A serine at the start of a helix marks one edge of this binding site, offering both its hydroxyl and its backbone for hydrogen bonds beside a largely nonpolar surface. It belongs to the target, an HTH iclR-type domain-containing protein from Methylophilaceae.

The target sequence is: MLLECDHHEVQVRADFAYGQLDVLERATVPLEPAQPDPFQLDHSAVLMLSILELLHTEHEAGRAHVSLAVICKRLEIRMSTLQRLMTALSEQLLVDVSTQKERLVAALTASGEDISLALQAA

The starting design, a 92-residue minibinder, is: NPALSETRFRIYIHYFRLLAFLLRVAREEAEEEGEEPPDSSAVRFVQRMAARFARHILRVHGRRGLRRIIRALRREGLEEMAEIAEEVLEAN

Structure prediction before any mutation:
């Protein structure tokens, strides 16, 4: 169903993206969820930016490693979706996924931290 | 306007490389869904993020700083990012 393809890789996607991106204009807070759940975080590019922001925020709070389960809960995505996105970010050398105490955790690489600092310095 | 340090320059170029990558991802996703890439809301979102970042560079480092970034983007073949930043420069 084409309308659900705007949501997640293998999950149901909603075709709402056109209205939501207008909230990113100029002085509008760009990352605020604006409308129905599938639209706010249904594109891989938007989700990857959200992951980087989340990891940076946690790093600033003293938590350099964040479990993938926590990321799934906060972004309201499935683990399969998150793992695909983390693979893509890892291929771009922005994140590192490792095992700690038998749980998958993620951290920003030096490159990922550089980019996240640029986002915050803005 | 503070001069654009070499460290900050590298970070800014790195950010535009990420945005170019995200733009590619958004276009591939639009094609898989049968949507024309220029009409994709995700493509437009990434383009707006690039423009916002160029405006930030302009505000903090002035026209000279943004021109330096634009030249670097073109040298790296990040042509669409350079065009977005150029449009920001011309509008301000």
């Amino acid at each position: 169903m084409l309308l659900e393809c705007d949501h997640h890789e293998v999950q149901v996607r909603a075709d709402f993206a056109y209205g939501q991106l207008d909230v990113l204009e100029r002085a509008t807070v760009p990352l605020e969820p604006a409308q129905p759940d599938p639209f706010q975080l249904d594109h891989s590019a938007v989700l990857m930016l959200s992951i980087l922001e989340l990891l940076h925020t946690e790093h600033e709070a003293g938590r350099a490693h964040v479990s993938l389960a926590v990321i799934c809960k906060r972004l309201e995505i499935r683990m399969s979706t998150l793992q695909r996105l983390m693979t893509a970010l890892s291929e771009q050398l922005l994140v590192d996924v490792s095992t700690q105490k038998e749980r998958l955790v993620a951290a920003l690489t030096a490159s990922g931290e550089d980019i996240s600092l640029a986002l915050q310095a803005a | 306007n503070p001069a654009l340090s070499e460290t900050r320059f590298r970070i800014y170029i790195h950010y535009f490389r990420l945005l170019a990558f995200l733009l590619r991802v958004a276009r591939e996703e639009a094609e898989e869904e049968g949507e024309e890439p220029p009409d994709s809301s995700a493509v437009r979102f990434v383009q707006r993020m690039a423009a916002r970042f160029a405006r930030h560079i302009l505000r903090v480092h002035g026209r000279r700083g943004l021109r330096r970034i634009i030249r670097a983007l073109r040298r790296e073949g990040l042509e669409e990012m350079a065009e977005i930043a150029e449009e920001v420069l011309e509008a301000n």

Every structure and effect described here is predicted, and none rests on a measurement. The binder meets the target with its first two helices. Each round alters the incumbent, the best design so far.

Round 1 makes H14I in the binder's first helix, where the histidine rests against target I115. The variant's predicted affinity is far lower than the incumbent's, and no reliable bound arrangement emerges. Isoleucine seems a natural partner for another isoleucine, but its branched shape may be a poor substitute for a flat, polar ring.

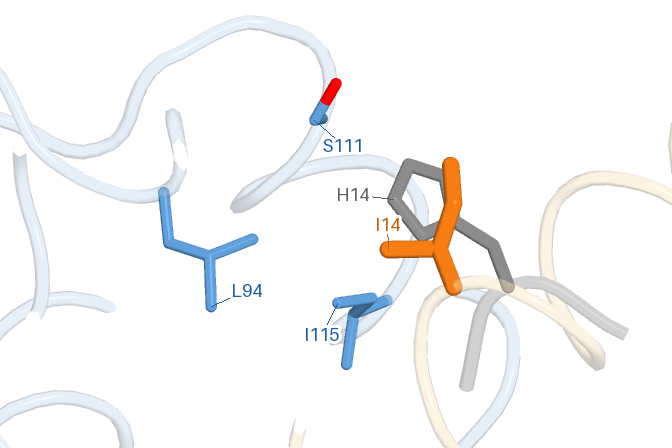
H14I is shown with the old side chain in gray, the new one in orange, and target L94, S111 and I115 in blue. These views use one predicted model apiece and draw its polar contacts as dashes; the description keeps to bonds found in a majority of the models.

Round 2 combines E33A, at a position with no steady target contact, with F45E, which replaces a second-helix ring lying on target V46 and L49. When both are introduced, predicted binding is greatly weakened, and the binder cannot be placed with confidence. Putting a charge against nonpolar side chains is the likelier cause, although the two mutations are not separated.

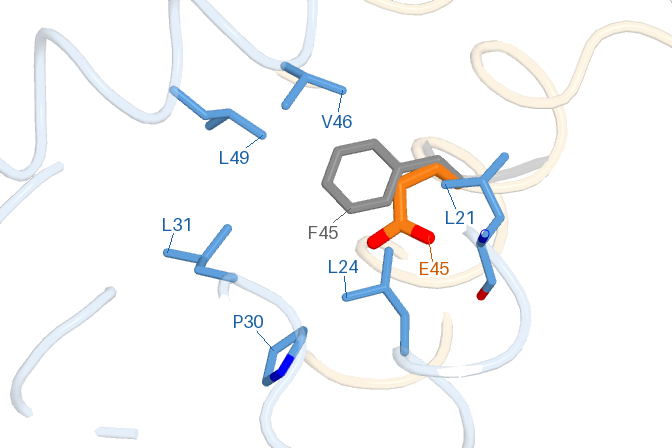
F45E is shown with target residues including V46 and L49.

Round 3 pairs E29S with R52W. Binder E29, in the first helix, hydrogen bonds to the backbone and side chain of target S44, while binder R52, in the second, only grazes target P30. The pair leaves the modelled hold on the target far looser, with no dependable pose. Serine may be too short to reach S44, and the bulky tryptophan could add its own cost.

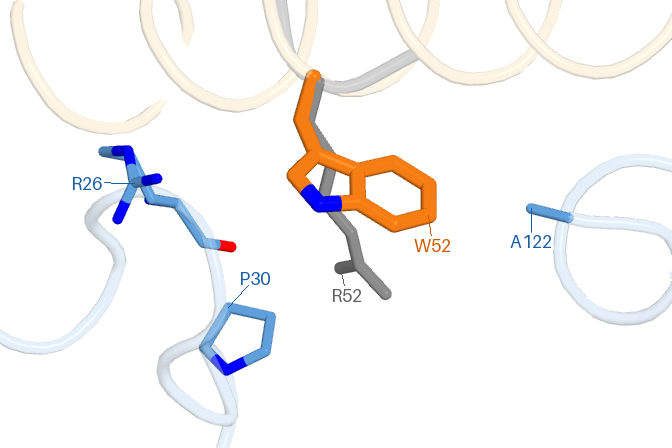
R52W is shown with target R26, P30 and A122.

Round 4 tries L22F in the first helix, where leucine nestles among target A45, M48 and L49. In the prediction, the variant seems to bind far less strongly than the incumbent. Its placement is uncertain, but a rigid ring plausibly overfills a space that suits leucine.

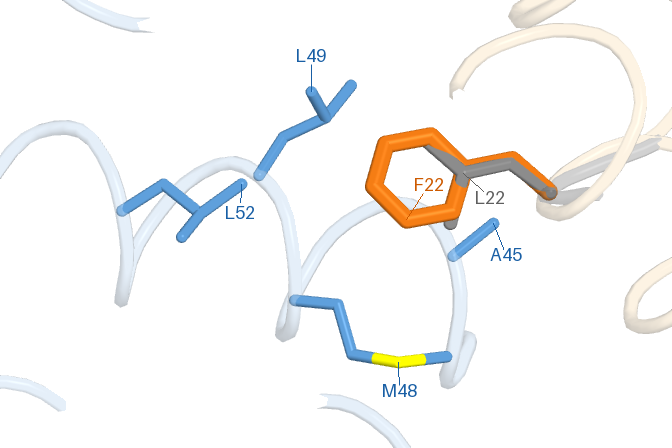
L22F appears beside target A45, M48, L49 and L52.

Round 5 introduces F21H and D39H. The first-helix phenylalanine touches target M48, A88 and Q92, whereas the aspartate lies in a loop with no lasting target contact. The modelled interface is plausibly much less stable, and no clear complex forms. A smaller, more polar ring may cover M48 poorly, though the loop mutation cannot be ruled out.

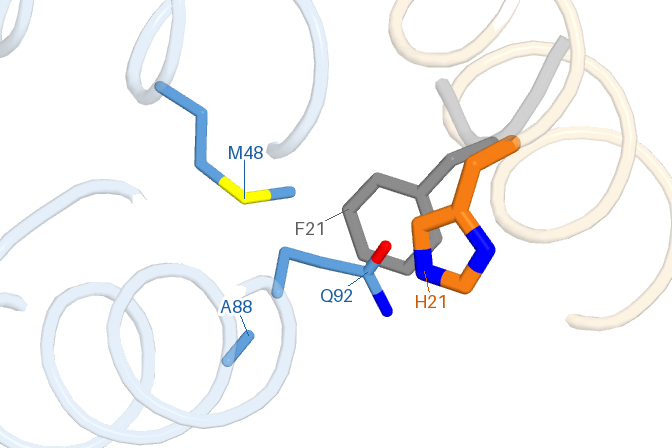
F21H appears beside target M48, A88 and Q92.

Round 6 makes L22R, again replacing the leucine among target A45, M48 and L49. Predicted affinity is lower than the incumbent's, though the drop is smaller than with phenylalanine. The pose is unresolved. Arginine's flexibility may ease crowding, but its charge probably suits this nonpolar patch badly.

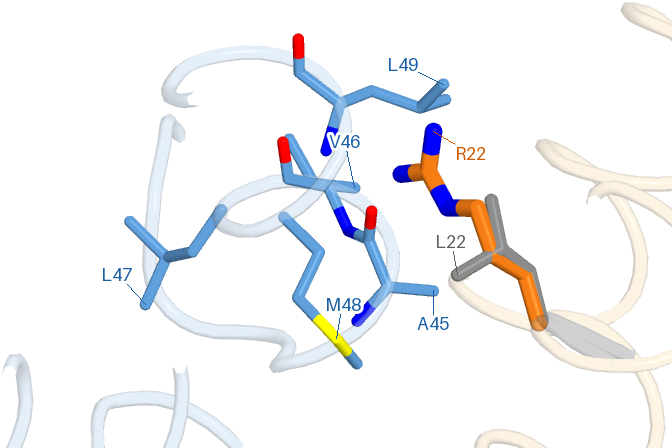
L22R is drawn with target residues A45 through L49.

Round 7 tests T7R, early in the first helix, where threonine makes no consistent contact with the target. When it is introduced, predicted binding improves. The binder shifts, R7 brushes target D114, and binder Y15 gains contact with target A118. Attraction between the long, positive side chain and the aspartate is a reasonable explanation. T7R is carried forward.

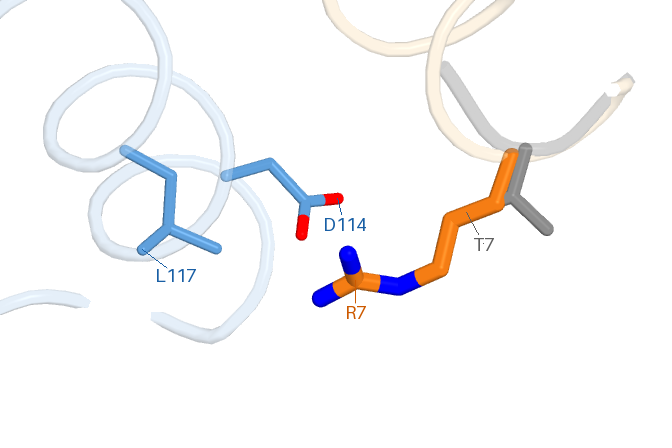
T7R is drawn with target D114 and L117.

Round 8 joins Y15F and L18R in the first helix. The tyrosine lies against target A118 and L119, and the leucine against target L94. Together the mutations leave the predicted grip far looser than the incumbent's, without a trustworthy pose. Placing a charge against L94 looks more disruptive than removing a hydroxyl, but either could contribute.

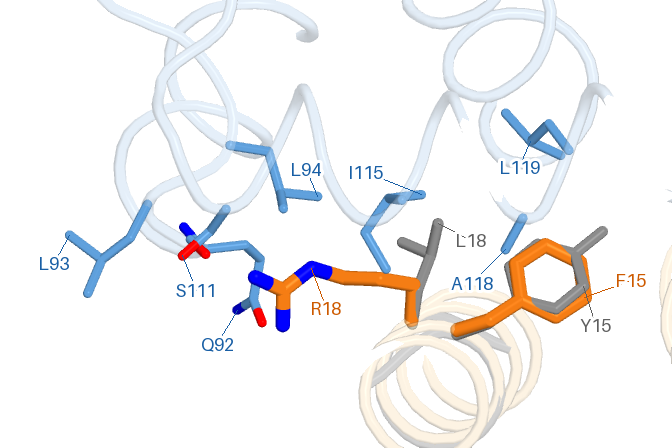
L18R and Y15F are shown with target residues including L94, I115, A118 and L119.

Round 9 makes H56R in the second helix. The histidine touches target A121 and A122 and hydrogen bonds to the backbone of A121. The variant is expected to bind about as strongly as the incumbent. In a shifted pose, arginine keeps only the A122 contact, which suggests that the hydrogen bond is dispensable or that its loss is offset. The incumbent retains H56.

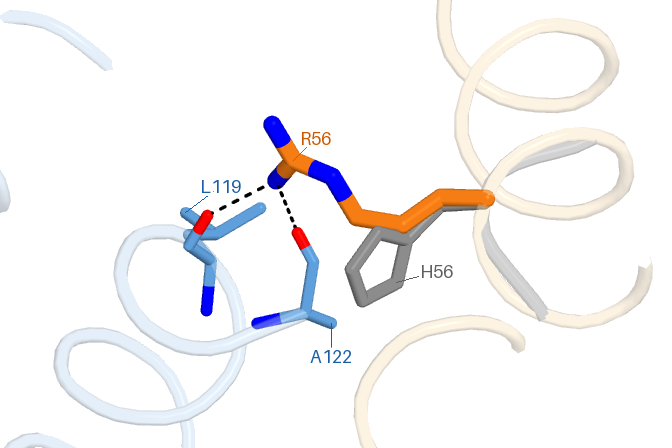
H56R is shown with target L119 and A122.

Round 10 introduces M49R, replacing a second-helix methionine that leans on target L49. The computed interface is plausibly more stable. The pose adjusts, and the arginine forms a salt bridge with target E53. It probably helps because it is long enough to reach an opposite charge bordering the nonpolar patch. M49R joins T7R in the incumbent.

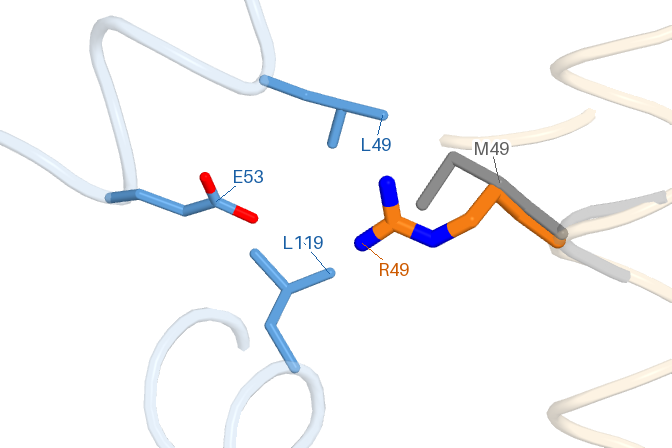
M49R appears with target L49, E53 and L119.

Round 11 tries E29F, removing the glutamate that hydrogen bonds to target S44. The variant's computed affinity is far below the incumbent's, and it finds no convincing pose. A phenyl ring cannot reproduce those hydrogen bonds, which likely accounts for the loss.

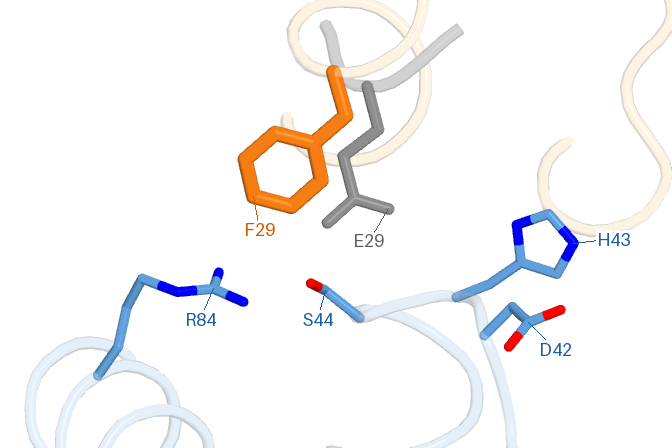
E29F appears with target D42, H43, S44 and R84.

Round 12 makes E29Q, giving that same partner of target S44 an amide in place of its carboxylate. With this mutation, predicted binding is greatly weakened. The binder shifts: Q29 hydrogen bonds to the backbone of target D42 and S44 and touches H43, while binder V25 gains contact with target S44 and A45. The bond to the serine hydroxyl is gone, however. Charge may matter too, since the exposed backbone NH groups at the start of a helix generally favor a negative partner.

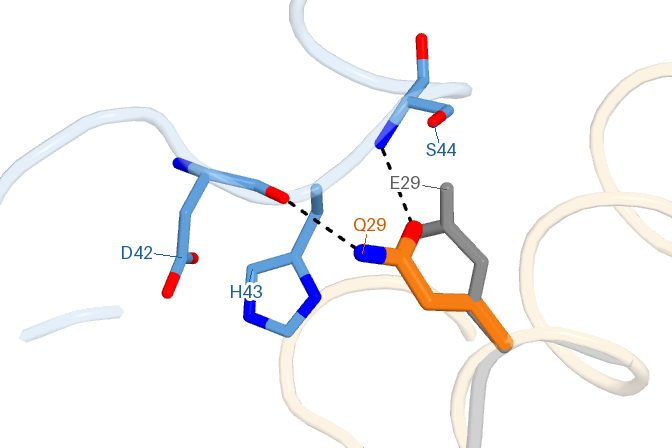
E29Q is drawn with target D42, H43 and S44.

Round 13 combines L22Y with S41T. The leucine contacts target A45, M48 and L49, and the second-helix serine hydrogen bonds to target H43. The pair leaves the modelled hold far looser, with no well-defined complex. Tyrosine may crowd the site as proposed for phenylalanine, while the effect of threonine remains unknown.

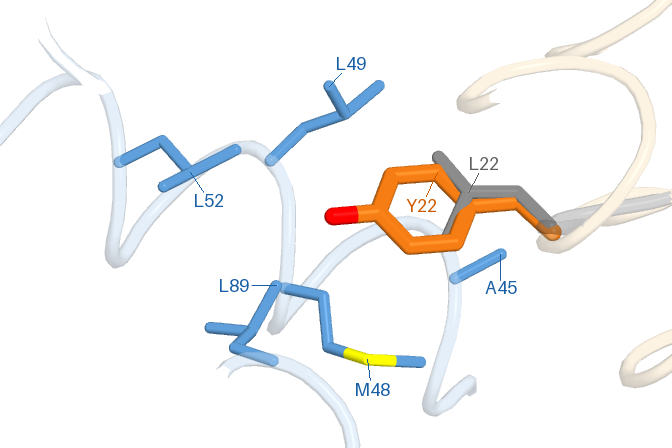
L22Y is drawn with target A45, M48, L49, L52 and L89.

Round 14 tests R49F at the arginine paired with target E53. By prediction, the variant binds far less strongly than the incumbent, and its position on the target is uncertain. Phenylalanine gives up the salt bridge and may also fit less readily than a flexible methionine or arginine.

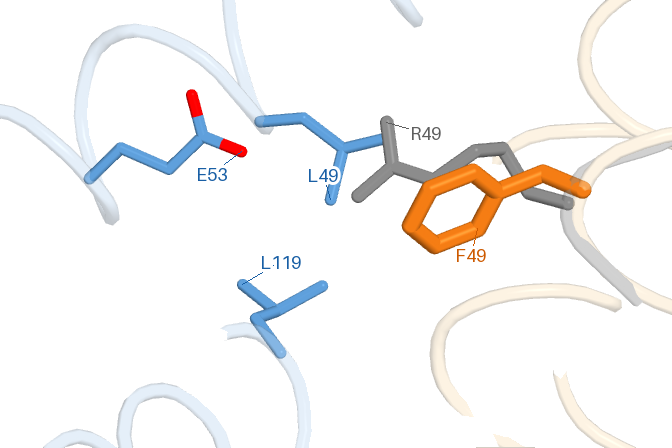
R49F is shown with target L49, E53 and L119.

Round 15 applies E29S alone, shortening the side chain that bonds to target S44. The predicted interface is plausibly far less stable, and no reliable pose results. Serine is thus costly even without the R52W of round 3. Taken together, the substitutions here suggest a need for both the reach and the charge of glutamate.

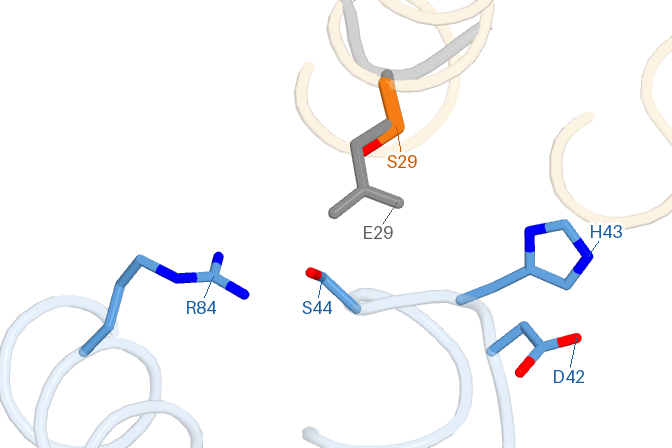
E29S is shown with target D42, H43, S44 and R84.

Round 16 pairs Y15A with F45Y. In the incumbent, Y15 rests on target I115 and L119, and F45 on target V46 and L49. The variant's predicted affinity is far higher. Both new residues keep those partners, the pose shifts, and binder F53 gains contact with target L119. Alanine may let the helices settle more snugly while tyrosine preserves the aromatic packing, but neither mutation can be credited alone. Both are kept.

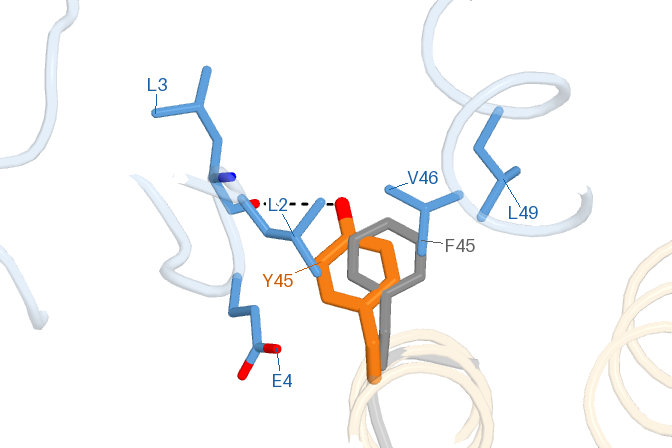
F45Y is shown with target L2, L3, E4, V46 and L49.

The best design overall carries T7R, Y15A, F45Y and M49R, and is predicted to bind far better than the starting design.

Its sequence is: NPALSERRFRIYIHAFRLLAFLLRVAREEAEEEGEEPPDSSAVRYVQRRAARFARHILRVHGRRGLRRIIRALRREGLEEMAEIAEEVLEAN

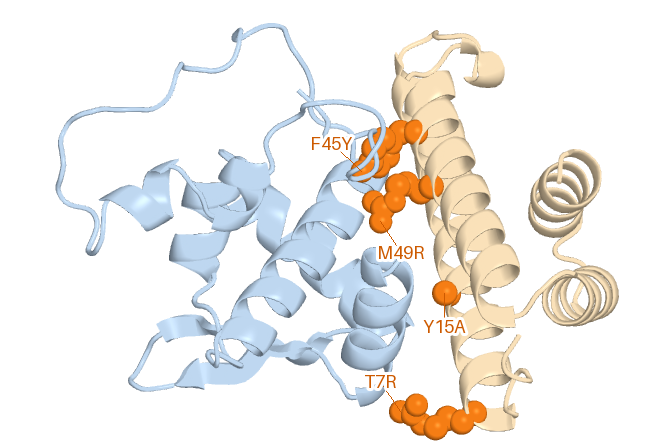
The final complex shows the target in pale blue and the binder in pale orange, with side chains that differ from the start as orange spheres.

For this target, the predictions favor a closely fitted nonpolar center. On the binder's first helix, that means leucine at 22 against target A45, M48 and L49, and histidine rather than isoleucine at 14 against target I115. With less certainty, because the evidence comes from paired mutations, they favor a small residue at binder position 15, leucine at 18, phenylalanine at 21, and an aromatic ring at 45 over target V46 and L49.

Around that center, they favor matched polar partners: glutamate at binder position 29 for target S44, arginine at 49 for target E53, and arginine at 7 for target D114, a pairing that is a salt bridge in the final model. Binder position 56 accepts either histidine or arginine. The changes to avoid are charges facing the nonpolar center, aromatic rings at binder position 22, phenylalanine at 49, and loss of the carboxylate at 29, even to a side chain as similar as glutamine.